Designing a minibinder against a heavy metal-binding domain

A lone tryptophan sits among the strands of the binding site on this target, a heavy metal-binding domain-containing protein from Alphaproteobacteria. Its partner is an 85-residue minibinder. All structures and binding outcomes here are computed, not measured.

Target sequence: MALIATGNINYPYEVLGVVHATVSRTPTAGGCGNSGGLPIQEAYEEVTQALYDAALASGGDGVIHVGYDYRMSSANLGCNNTQPVFEVYGWGTAIRTTG

Starting binder: SEERERLREELLRELTRVAEELKARGFSKKEILAALNEVLKEFVKRNPGVSVEVKGEIIHEAMKEILEQFNFGEEDGIFVFYVPN

This is the structural model for those sequences.
Amino acid sequence: MALIATGNINYPYEVLGVVHATVSRTPTAGGCGNSGGLPIQEAYEEVTQALYDAALASGGDGVIHVGYDYRMSSANLGCNNTQPVFEVYGWGTAIRTTG
Amino acid sequence: SEERERLREELLRELTRVAEELKARGFSKKEILAALNEVLKEFVKRNPGVSVEVKGEIIHEAMKEILEQFNFGEEDGIFVFYVPN
């Protein structure tokens, strides 16, 4: 079970450091009539996994105080077909529980 | 506290200076974010008397502002960084 929390936890731990990550997704490029998806949920999941994996790589077993931000823009796919493009940023505190 | 806010403002100014310079010079998003992470590492190192929890809070607040202020490009991918205590 992965230890990932958006706030503090009520369990003893030591802080190893800060992890942070960004994910950018652009629509599939193409000509007229093409469309791309906006997989925002997948991007949040990818950022969250990246933060956790970085905490593990640093010798930890969890990430706490996780936060996110994002922004949106547009990509022109041609023939006035525009699609949203977004970027998700995440931060967290890598920890090692000591209990 | 006034000291915590002073440190946050200092860090934000340092991050802003680096982001502006590298963006103006045409560095990639990956390169700019890596350079910002080096600024964060130095911030942690030069403030040994500040608790890790407080330093983490300051970093989160400053980086959030930087990422809201700047568009470093729409380069696809996942960019992950670590700032050790």

In the starting model, the binder's strand and adjoining loops form backbone hydrogen bonds with target L16, V18, H20, T22 and S24. The binder's third helix lies alongside, resting its H60 on the tryptophan, W91. Each trial mutates the running best binder, initially this starting design.

In trial 1, K29F and I78Y shift predicted binding very unfavorably. Binder K29, in the second helix, originally hydrogen-bonds to target S24 and forms a salt bridge with E87, while strand residue I78 lies against target V23 and A50. Phenylalanine cannot make those polar bonds, and tyrosine may crowd the strand, but the variant has no reliable placement and neither mutation is isolated.

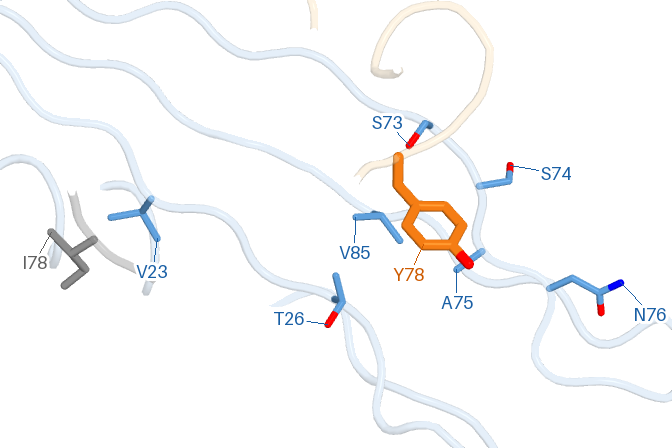
I78Y, overlaid on the earlier pose, with the old side chain gray, the new one orange and target residues, including V23 and T26, blue. Here and below, any dashes link polar atoms that lie close in one sampled model; the discussion ignores those that don't recur across predictions.

For trial 2's I59Y and V83I variant, predicted binding strength shrinks. In the third helix, tyrosine presses on target V18, which I59 only grazes. On the strand, I83 keeps the backbone bond to V18 and adds contact with target H20. The added contacts do not explain the decline.

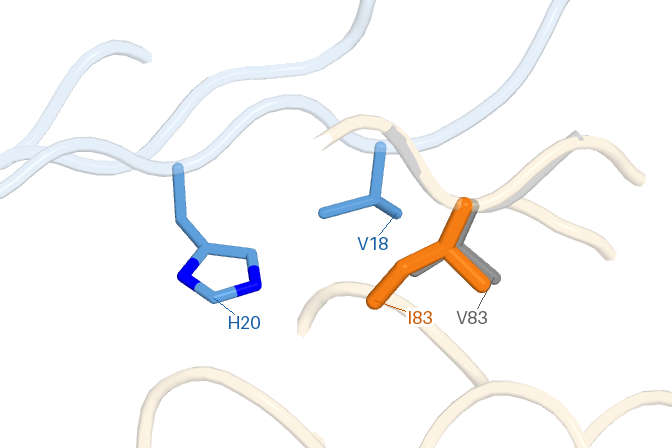
V83I beside target V18 and H20.

Swapped into the running best in trial 3, K29Y and P84L greatly impair modeled binding. Tyrosine removes the charge that pairs with target E87, and leucine replaces a rigid strand proline that brushes target L16 and G17. Either could matter, and the resulting complex is too uncertain to interpret.

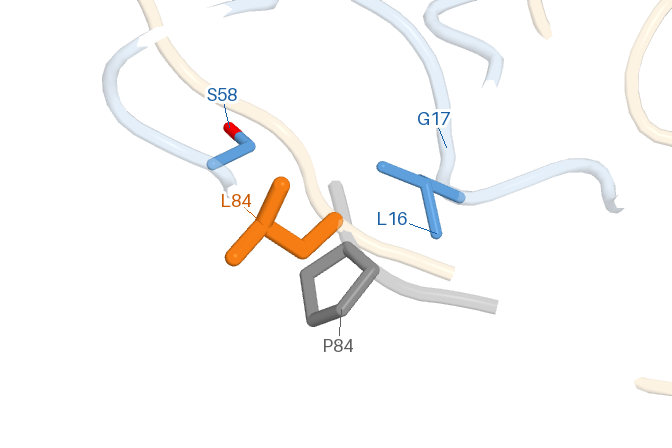
P84L near target L16, G17 and S58.

The thing to know about trial 4's F70Y and F81K is that they sharply weaken the predicted interaction. Binder F70, in the third helix, has no stable target contact, whereas strand residue F81 both leans on target H20 and pairs with its backbone. No dependable pose emerges. Replacing that ring with a charge is a plausible cause, though not an isolated one.

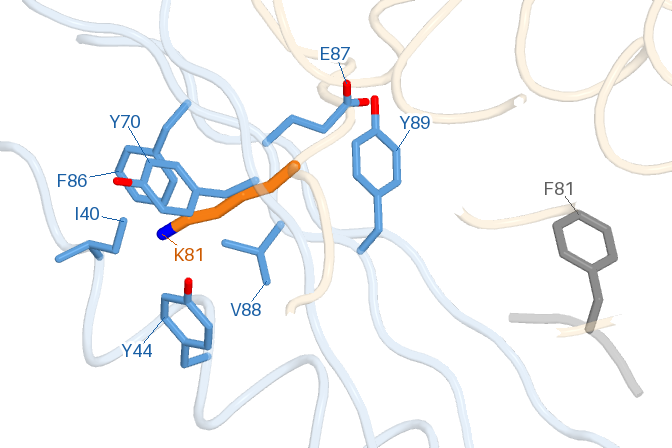
F81K, overlaid on the earlier pose, with target Y44, Y70 and Y89.

Adding I78Q and F81G in trial 5 should make binding much weaker. The strand gives up hydrophobic side chains that meet target V23, A50 and H20, and the binder no longer docks convincingly. Glutamine's polarity and glycine's flexibility may both contribute.

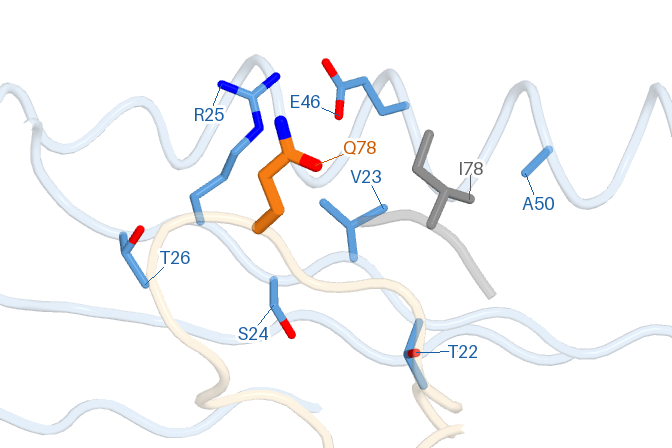
I78Q, overlaid on the earlier pose, with target V23, E46 and A50.

For N37E and D76Y in trial 6, predicted affinity improves over the running best. Position 37, in the second helix, makes no lasting target contact before or after. In the loop preceding the strand, D76 hydrogen-bonds to target T26, whereas Y76 only skims S24, R25 and T26. Elsewhere, binder H60 gains a hydrogen bond to target H20, and binder E68 a salt bridge to target R71. The third helix may therefore sit better, though neither mutation can take sole credit. Both are carried forward.

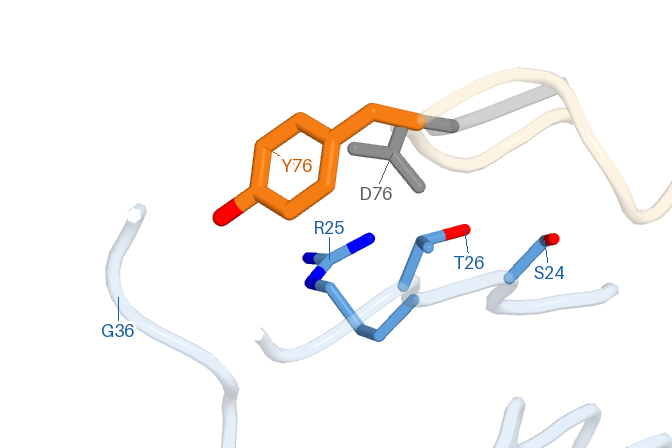
D76Y beside target S24, R25 and T26.

In trial 7, G73Y and N85F, placed in the running best, shift computed binding far in the wrong direction. Loop residue 73 trades a backbone hydrogen bond to target S24 for packing against R71 and E87. At the binder's tail, F85 retains the bond to target L16 and adds contact with V15, G17 and V18. Meanwhile, binder V52 loses target G17 and T93, and binder E53 loses target H65, suggesting that the new bulk unseats this end of the third helix.

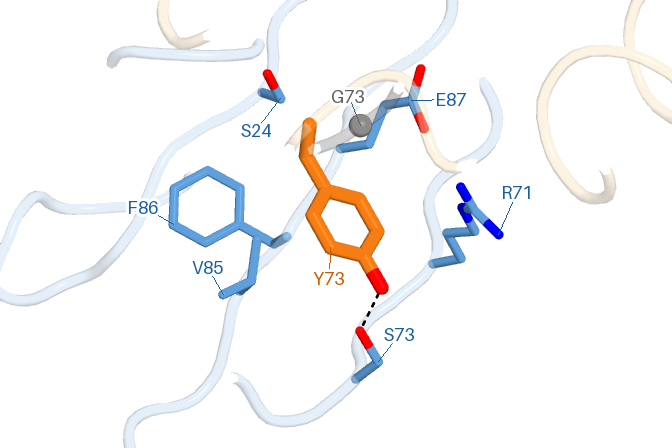
G73Y with target S24, R71 and E87.

For trial 8's F81Q variant, expected binding strength falls steeply. The ring that lies against target H20 becomes a flexible amide, and the model finds no trustworthy arrangement. Glutamine could make the same backbone bonds, so this single mutation points to the side chain's importance.

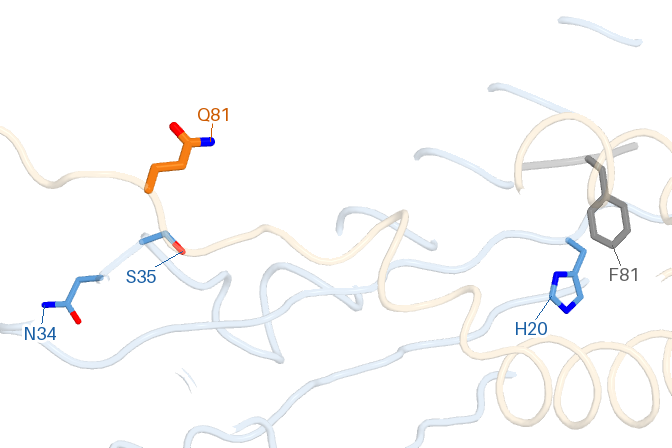
F81Q, overlaid on the earlier pose, with target H20, N34 and S35.

Swapped into the running best in trial 9, F79T boosts predicted binding. This strand position keeps its backbone pairing with target T22. Binder I59 gains contact with target V18, while binder V80 and Y82 lose target A21 and V19, respectively. Threonine favors strand geometry and its smaller size may let the helix settle, although the contacts alone give no clear reason. F79T is carried forward.

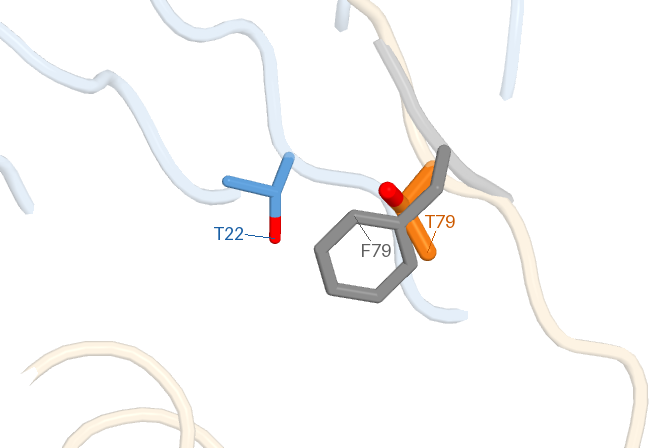
F79T beside target T22.

The point about trial 10's G56M and G77Y is that they severely weaken the modeled interaction. G56, in the third helix, lies just within reach of target V18 and W91, and strand residue G77 pairs with the backbone of target S24. Both may occupy spaces too tight for large side chains, but the variant cannot be placed well enough to tell.

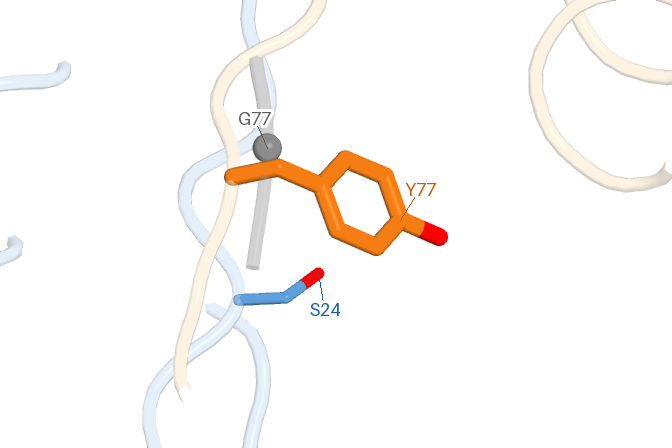
G77Y beside target S24.

Adding K55R in trial 11 is expected to make binding much weaker. Both side chains are positive, and both only graze target V18 from the third helix. Yet binder V52 loses target G17, and binder H60 loses its hydrogen bond and packing with target D69. Even a conservative mutation can apparently disturb how a helix sits.

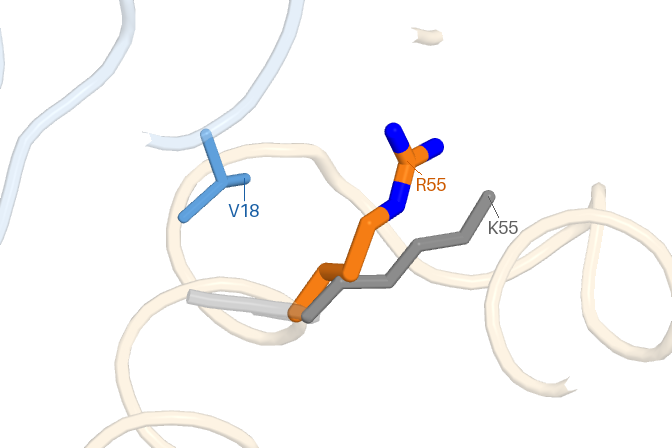
K55R near target V18.

For F81V in trial 12, predicted affinity declines far below the running best. The backbone bond to target H20 survives, but the binder shifts position. Valine is hydrophobic and suits strands, so those properties seem insufficient without phenylalanine's size and shape.

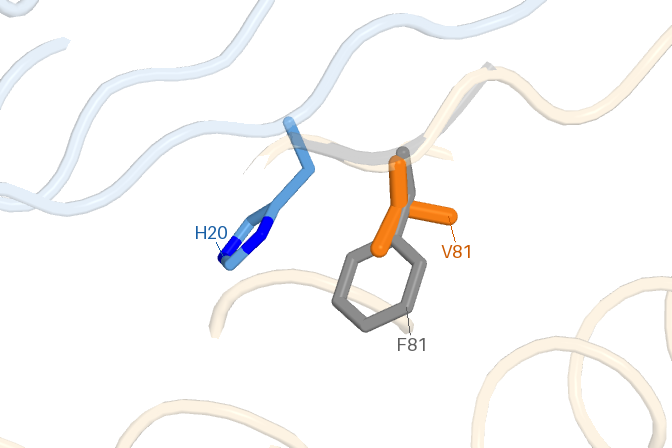
F81V beside target H20.

In trial 13, E57A and F81H shift modeled binding very unfavorably. Beforehand, E57 in the third helix lightly touches target W91, and F81 pairs with target H20; afterward, the binder's position is uncertain. Histidine's smaller, more polar ring may be a poor substitute, though E57A could contribute.

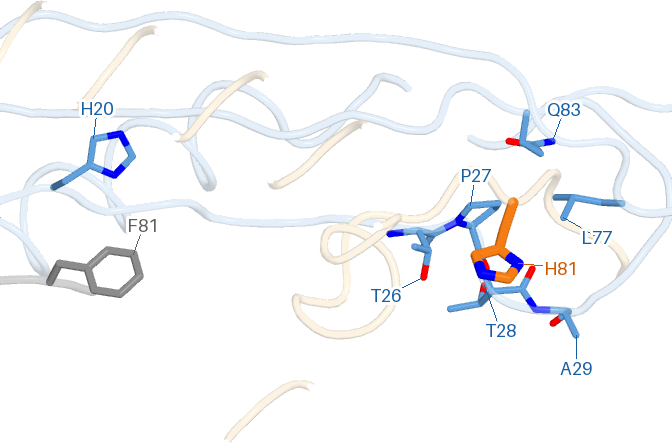
F81H, overlaid on the earlier pose, with target H20, T26 and P27.

For trial 14's Y82F variant, predicted binding strength persists at about the same level. This strand residue loses its hydrogen bond to the backbone of target L16, but still lies against L16, G17 and S58 and now reaches V19. The hydroxyl appears dispensable, or is offset by that packing and a new bond from binder E75 to target S24. The running best keeps Y82.

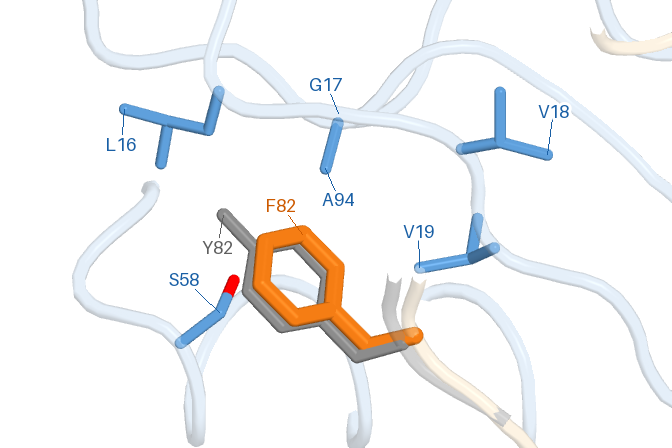
Y82F among target L16, G17, V19 and S58.

Swapped in together in trial 15, F81H and Y82S greatly impair computed binding, leaving no credible pose. Serine is probably too small to cover target L16, G17 and S58 as tyrosine does, but its effect cannot be separated from the mutation opposite target H20.

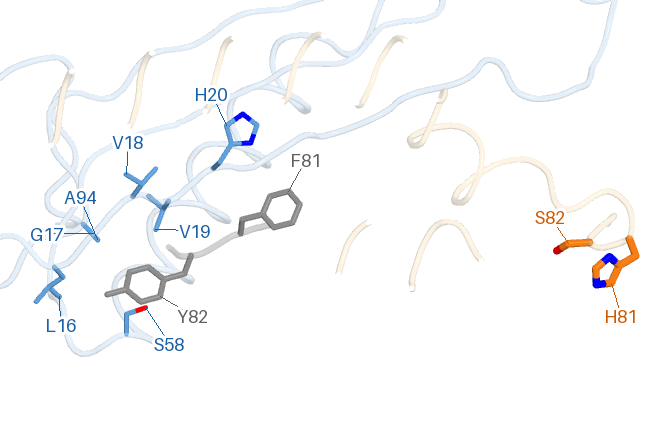
Y82S and F81H, overlaid on the earlier pose, with target L16, G17, H20 and S58.

The thing to know about trial 16's N85L is that it strongly weakens the predicted interaction. Leucine keeps the backbone bond to target L16 and settles against G17. Binder V52 and E53 lose the same contacts as in trial 7, and binder E68 approaches the like-charged target D69. Despite some added strand packing, a hydrophobic tail may compete with the helix for room.

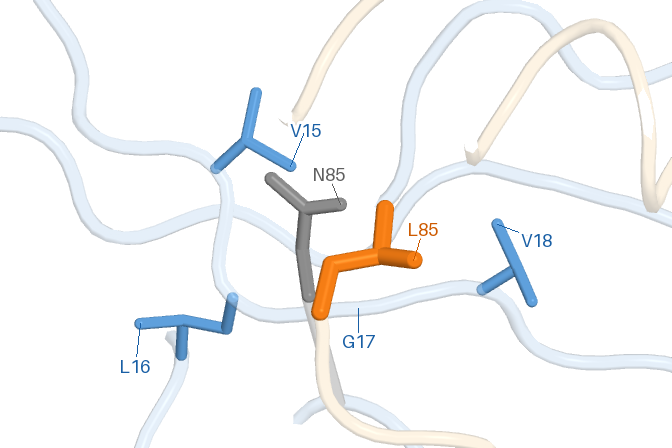
N85L beside target V15, L16, G17 and V18.

The best design overall comes from trial 9 and carries N37E, D76Y and F79T. It is predicted to bind far better than the start, with a confidently modeled interface.

Final binder: SEERERLREELLRELTRVAEELKARGFSKKEILAALEEVLKEFVKRNPGVSVEVKGEIIHEAMKEILEQFNFGEEYGITVFYVPN

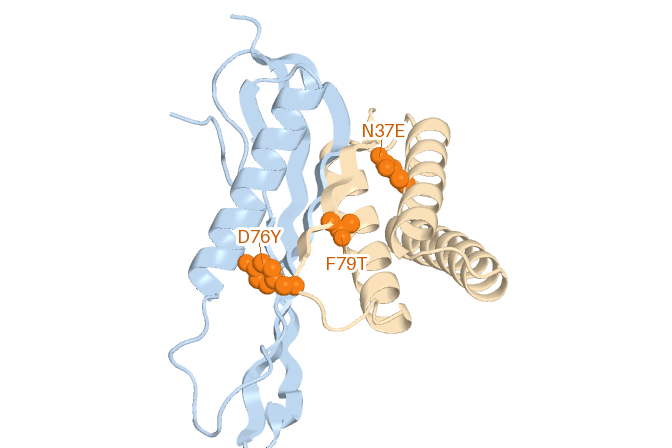
The final complex, with the target pale blue, the binder pale orange and side chains that differ from the start as orange spheres.

The predictions favor a binder that pairs its backbone with the target's strand through positions 77, 79, 81, 83 and 85. They prefer threonine to phenylalanine at 79, and phenylalanine to every alternative tried at 81, while either tyrosine or phenylalanine serves at 82. Paired mutations give more tentative support for keeping G77 and I78, and for Y76 together with E37. In the final model, Y76 lies against target R25 and hydrogen-bonds to E46.

The favored third helix sets V52 and I59 against target V15 and V18, H60 among target H20, D69, Y89 and W91, and K64 and E68 in salt bridges with target D69 and R71. The predictions discourage arginine at 55, large hydrophobic residues at 85 and, less certainly, bulky replacements for the interface glycines. They do not reward extra local packing that comes at the cost of the helix's contacts.